The target is a DUF2188 domain-containing protein from Micrococcaceae.

Target sequence: MPPSGPVPPDLERVLRWEDSGGGWRVARIGGGSLTLSLVTCDGGEEMGVLTSTDPSLIAHVAGRSRHP

Starting nanobody sequence: EVQLVESGGGVVQPGGSLRLSCAASGFTFSSHYMNWYRQAAGIERELIASITIEGGTGVVDSVKGRFTISRDNSENTMYLQMNSLRAEDTGLYYCAKFERRRRGGRGWIQGKIYWGQGTLVTVSS

Folding the sequences together gives this model.
Amino acid sequence: MPPSGPVPPDLERVLRWEDSGGGWRVARIGGGSLTLSLVTCDGGEEMGVLTSTDPSLIAHVAGRSRHP
Amino acid sequence: EVQLVESGGGVVQPGGSLRLSCAASGFTFSSHYMNWYRQAAGIERELIASITIEGGTGVVDSVKGRFTISRDNSENTMYLQMNSLRAEDTGLYYCAKFERRRRGGRGWIQGKIYWGQGTLVTVSS
Repeated sequence: MPPSGPVPPDLERVLRWEDSGGGWRVARIGGGSLTLSLVTCDGGEEMGVLTSTDPSLIAHVAGRSRHP
Repeated sequence: EVQLVESGGGVVQPGGSLRLSCAASGFTFSSHYMNWYRQAAGIERELIASITIEGGTGVVDSVKGRFTISRDNSENTMYLQMNSLRAEDTGLYYCAKFERRRRGGRGWIQGKIYWGQGTLVTVSS
């Protein structure tokens, strides 16, 4: 049985975005789905949208409406 | 050495409940995201629940409202409370460690998931 594997892609993408100084806002959450608005480091401009059903990303954002 | 040991699986009737445990050792448990995966016969292992170091949780839609993930950092143990079990929940359940890695102290650059040996859950009518 393999001891390891890759990080789920959606969570990895958001973690890399955060590490680059990027932020996010929760645009929608419900029905097992999450939509994030990815915003610039100053928090003003939306650079993209990510929709995901990844439980690890949902857990990562839980309880927050934005980062930072 | 990282060790993850699942327990609590068994045979249960539809509508029943089970509580799975994952005993962790060989790493600082409280500083890691932890996951539950499951694998039905003939299907790839799927991520079903995740919990962060801050206590945020997420589950797949098919188990939302029925399964709850939790952790006890003082006991280095993660739990999966499974209620209202269905035949489709039958499978081998694995706990998993999400390893967060950084290069040169700057930013996230790589991560890995480590698995335990699994505990079998059979829901049969």

All structures and binding outcomes described here are computed predictions, not measurements.

The first variant, W108E in the nanobody's CDR3, scores below the starting design, which remains the parent (the best design so far). Trp108 lies against Leu15 and Asp19 on a target helix, whereas the variant cannot be placed on the target with confidence. Glutamate probably gives up the cover over Leu15 while bringing a negative charge close to Asp19.

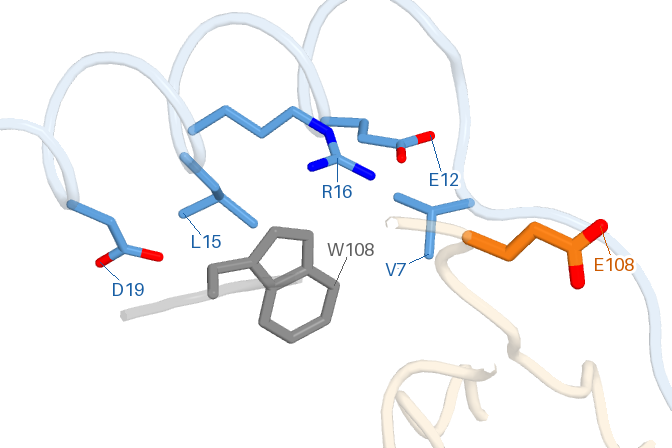
W108E overlaid on the parent's pose, with the old side chain in gray, the new one in orange and target residues, including Leu15 and Asp19, in blue. Only one of the repeated predictions is pictured each time, with dashes for its possible hydrogen bonds; the text counts only contacts that most of the models share.

S50L, in CDR2, is predicted to be deleterious. The small Ser50 sits against Ser56 on a second target helix. No reliable complex emerges with leucine, which suggests that its branched side chain needs more room than the site offers.

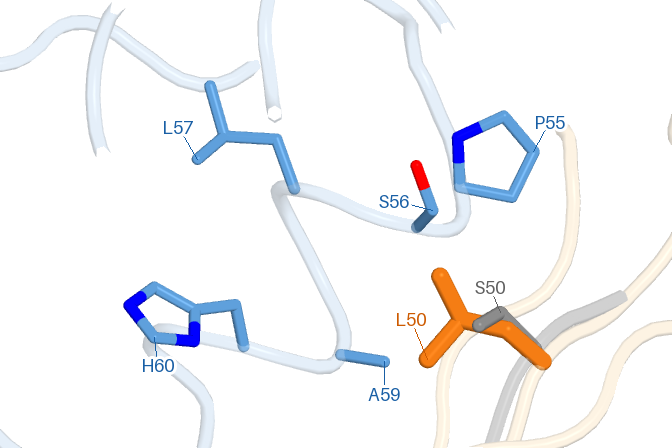
S50L on the parent's pose, beside target Pro55, Ser56 and Ala59.

The CDR2 pair T52Y+T57V also comes out behind in the prediction. In the parent, Thr52 rests on target Ala59, while Thr57 only grazes target Ile58, Ala59 and Ala62. The variant's binding mode is uncertain. A tyrosine ring might crowd the helix, or valine might miss the hydroxyl of Thr57, but this comparison cannot separate the two.

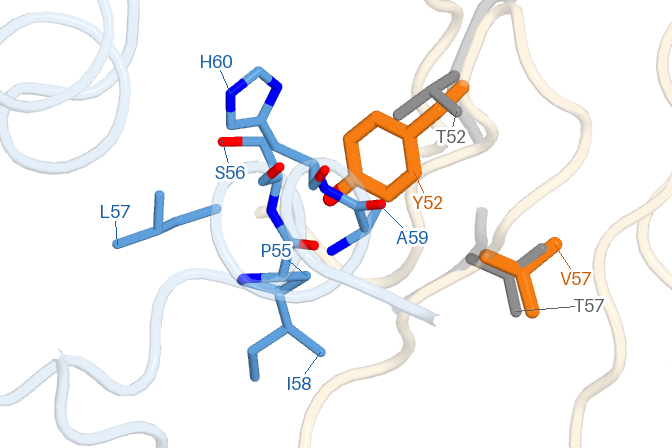
T52Y+T57V superimposed on the parent, along target residues Pro55 to His60.

G58A+I113L is predicted to be neutral and is not carried forward. In CDR2, Ala58 settles against target Pro55, Ile58 and Ala59, which Gly58 scarcely reaches. In CDR3, Leu113 keeps the contacts of Ile113 with target Pro6 and Pro8 and adds Val7, but loses a backbone hydrogen bond to target Gly5. Within the framework, Leu47 gains target Pro8, Trp115 gains a hydrogen bond to the backbone of target Pro3, and Asp61 leaves target Gly32. These changes may be individually unimportant, or they may cancel.

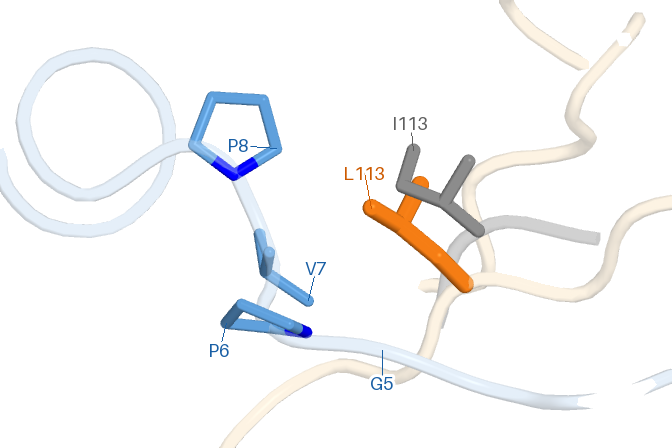
The I113L mutation of G58A+I113L, with target Gly5, Pro6, Val7 and Pro8.

With G58L, the nanobody is predicted to bind more weakly. Gly58 lies at the edge of contact with target Pro55, Ile58 and Ala59, and the leucine variant finds no dependable placement. Since an alanine methyl already reaches these residues, leucine probably overfills the gap.

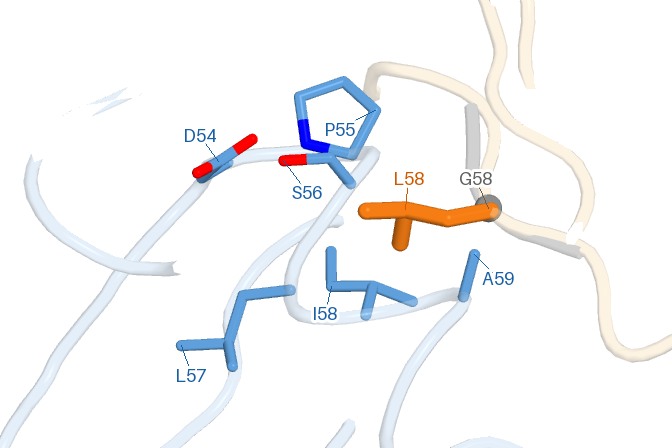
G58L in the parent's pose, facing target Pro55, Ile58 and Ala59.

T52Y alone brings a predicted loss. The fit of Thr52 against target Ala59 gives way to an uncertain complex, plausibly because the ring is too large to lie so near the helix. This mutation is therefore unfavorable even without T57V, whose own effect remains unknown.

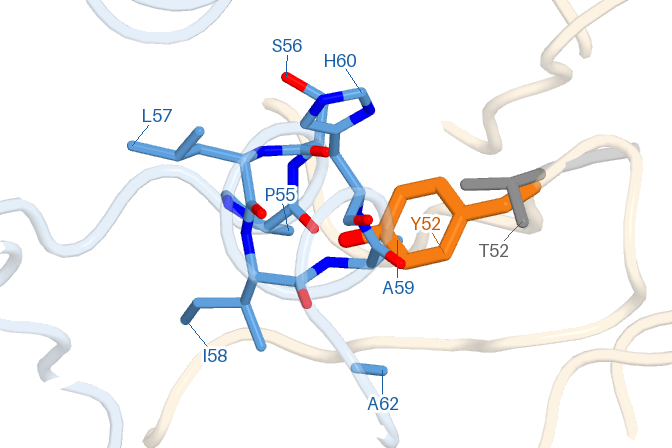
T52Y overlaid on the parent, near target Ser56, Ala59 and His60.

S50Q scores below the parent. Glutamine is polar, like the Ser50 that meets target Ser56, yet it yields no convincing bound arrangement. With both a hydrophobic and a polar replacement falling behind, size is the likelier constraint at this position.

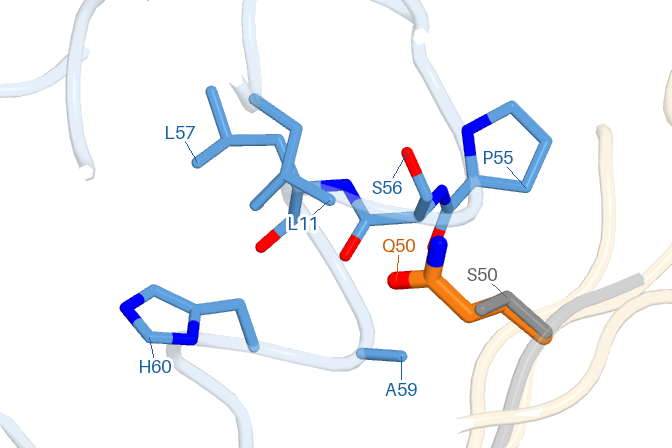
S50Q on the parent's pose, with target Leu11, Pro55, Ser56 and His60.

For I51L, in CDR2, the prediction is a loss. Ile51 only brushes target Ala59, and the variant cannot be positioned reliably, so the contacts do not explain the result. One possibility is that the altered branching disturbs the nanobody's own packing between Ser50 and Thr52.

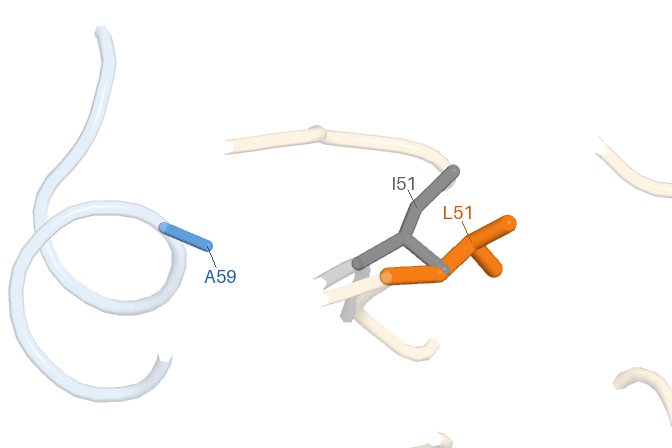
I51L shown with target Ala59.

Y114H, in CDR3, scores level with the parent and is not retained. Tyr114 makes glancing contact with target Pro3 and Ser4, while His114 has no consistent partner on the target. Elsewhere, binder Tyr33 picks up target Leu11. The side chain at position 114 appears to contribute little to the interface.

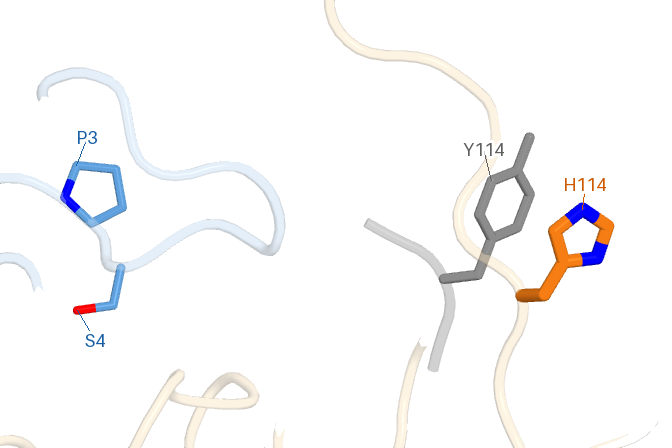
Y114H beside target Pro3 and Ser4.

Y33N+G56A is predicted to weaken binding. Tyr33 in CDR1 both leans on target His60 and hydrogen-bonds to it, and Gly56 in CDR2 lies just within reach of target Ala59 and Ala62. The variant gives no trustworthy complex. Asparagine may be too short to replace the tyrosine, or alanine may strain the CDR2 turn, but neither mutation is isolated here.

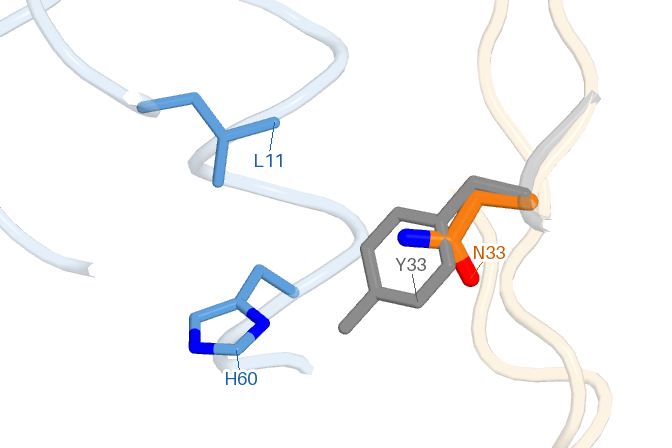
The Y33N mutation of Y33N+G56A on the parent's pose, with target Leu11 and His60.

T52L comes out behind in the prediction. As with tyrosine, replacing the threonine that meets target Ala59 leaves the binding mode unresolved. An aliphatic side chain thus fails to help where an aromatic one also failed, suggesting that the site favors the compactness of threonine and perhaps its hydroxyl.

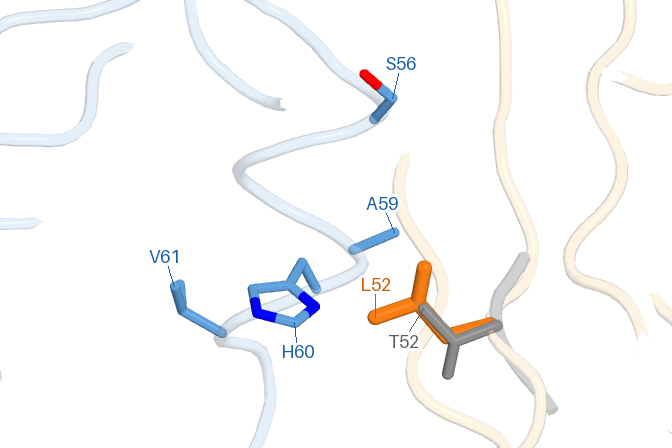
T52L superimposed on the parent, near target Ser56, Ala59 and His60.

I113L alone is predicted to bind more tightly and becomes the new parent. Ile113 contacts target Pro6 and Pro8 and shares a backbone hydrogen bond with target Gly5. Leu113 instead lies against target Val7, and binder Leu47 now reaches Pro8. Leucine's shape may suit this nonpolar loop better, although the exchange of contacts does not clearly account for the gain. In hindsight, the neutral result of G58A+I113L suggests that Ala58 offsets the benefit, despite touching more of the target than glycine does.

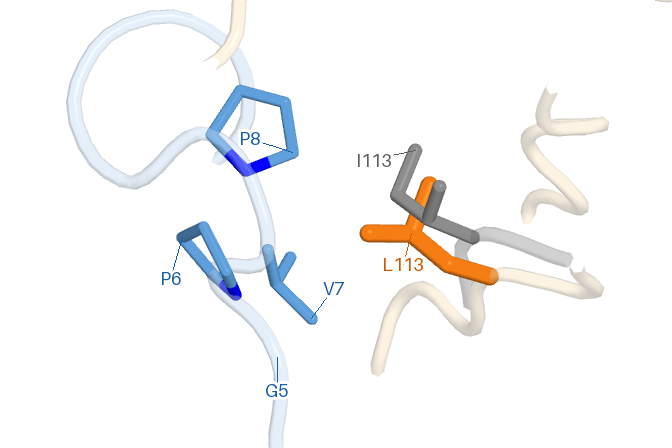
I113L alongside the target loop from Gly5 to Pro8.

On this parent, R100D in CDR3 causes a large predicted loss. Arg100 lies against target Leu15 and forms a salt bridge with target Asp19, whereas the variant has no well-defined position on the target. The charge reversal probably turns attraction into repulsion, and the short aspartate also lacks the aliphatic stem with which arginine can cover a leucine.

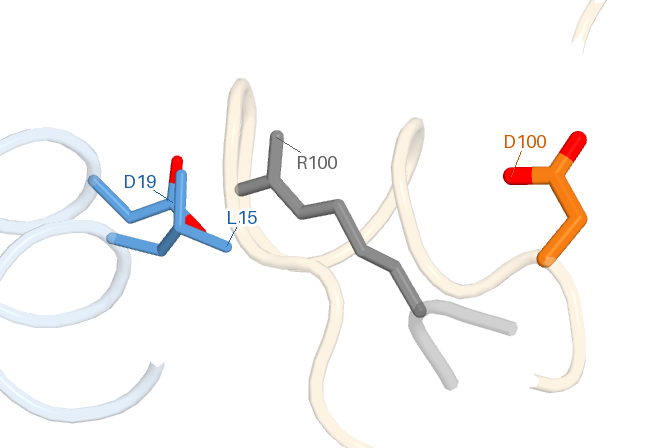
R100D on the parent's pose, facing target Leu15 and Asp19.

T57F+G58L scores far below the parent. Thr57 and Gly58 merely skim the target around Ile58 and Ala59, and enlarging both leaves no credible complex, consistent with crowding against the helix. The drop is larger than for G58L alone, but the parents differ, so the excess cannot be firmly assigned to Phe57.

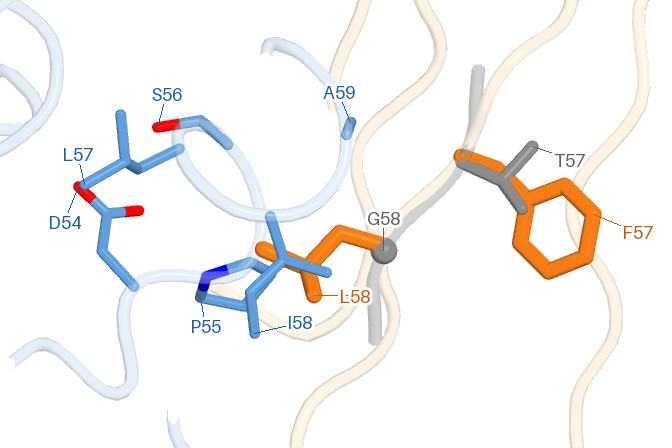
T57F+G58L overlaid on the parent, with target Pro55, Ile58 and Ala59.

W108Y+Q110P, in CDR3, is predicted to be beneficial, and both mutations are carried forward. In the parent, Trp108 contacts target Leu15 and Arg16. Tyr108 keeps both, adds target Asp19 and forms a hydrogen bond to target Glu12. Pro110, like Gln110 before it, hardly touches Glu12. Tyrosine plausibly preserves the aromatic packing while offering a hydroxyl to the carboxylate, and proline may stiffen the loop, but the gain can only be credited to the pair.

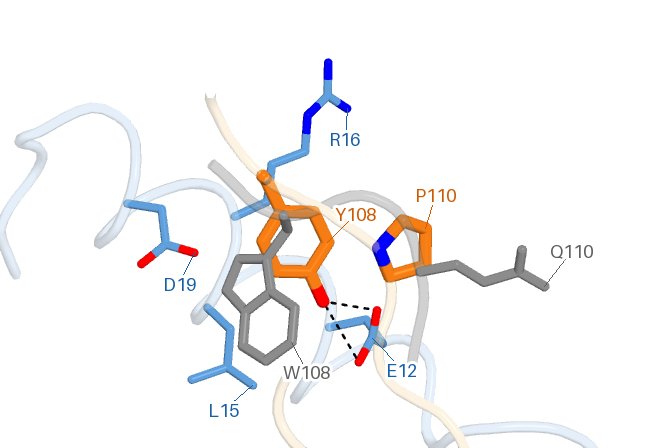
W108Y+Q110P with target Glu12, Leu15, Arg16 and Asp19.

F98Y, also in CDR3, comes out ahead in the prediction and is kept. Phe98 sits among target Val7, Leu11 and Leu15. Tyr98 stays on Leu11, trades the other two for target Pro8 and Glu12, and hydrogen-bonds to Glu12. The surroundings adjust as well: binder Tyr33 gains Leu11, while binder Leu47 loses Pro8, Tyr108 loses Leu15, and Arg100 loses a salt bridge to target Glu18. Because the mutation adds only a hydroxyl, the bond to Glu12 is a likely source of the gain, together with the repacking around it.

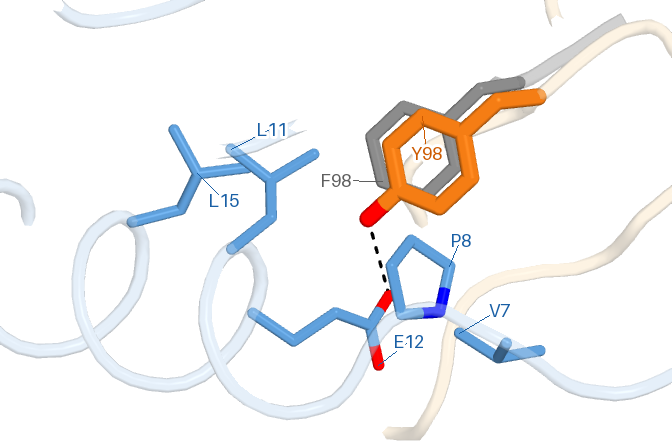
F98Y among target Val7, Pro8, Leu11, Glu12 and Leu15.

The best design overall is F98Y+W108Y+Q110P+I113L. It scores far above the starting nanobody, and its interface is predicted with moderate confidence.

Final nanobody sequence: EVQLVESGGGVVQPGGSLRLSCAASGFTFSSHYMNWYRQAAGIERELIASITIEGGTGVVDSVKGRFTISRDNSENTMYLQMNSLRAEDTGLYYCAKYERRRRGGRGYIPGKLYWGQGTLVTVSS

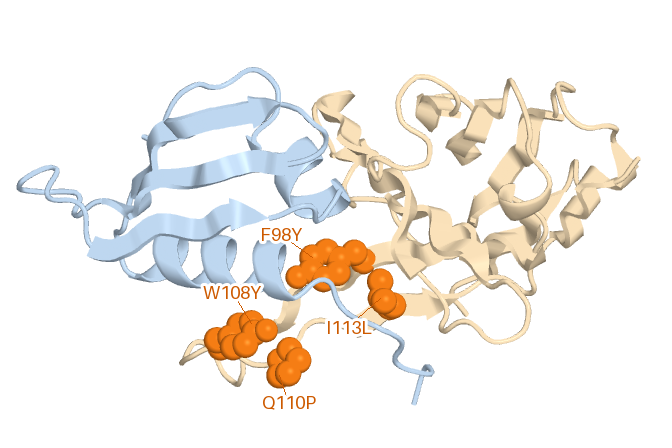
The whole final complex, with the target in pale blue, the nanobody in pale orange and the side chains that differ from the start as orange spheres.

Taken together, the predictions favor a binder whose CDR3 meets both the hydrophobic and the acidic residues of the target helix bearing Leu11, Glu12, Leu15 and Asp19. Tyrosines at binder positions 98 and 108 supply rings for packing and hydroxyls for Glu12, which also accepts a hydrogen bond from the backbone of binder Gly111. Proline at 110 is supported only in combination with Tyr108. Binder Arg100 and Arg102 provide positive charge opposite Asp19. At position 113, leucine is preferred to isoleucine beside target Gly5 and Val7, a loop that framework Tyr37 and Trp115 also contact.

Against the target helix from Pro55 to His60, the predictions favor a compact CDR2 surface that keeps Ser50, Ile51, Thr52 and Gly58. It is flanked by binder Tyr33 on His60 and by framework Leu47 and Val60 on Pro55. The changes they disfavor are acidic residues at binder positions 100 and 108, close to target Asp19, and larger side chains at positions 50, 52 and 58, where sparse contact does not appear to mean spare room.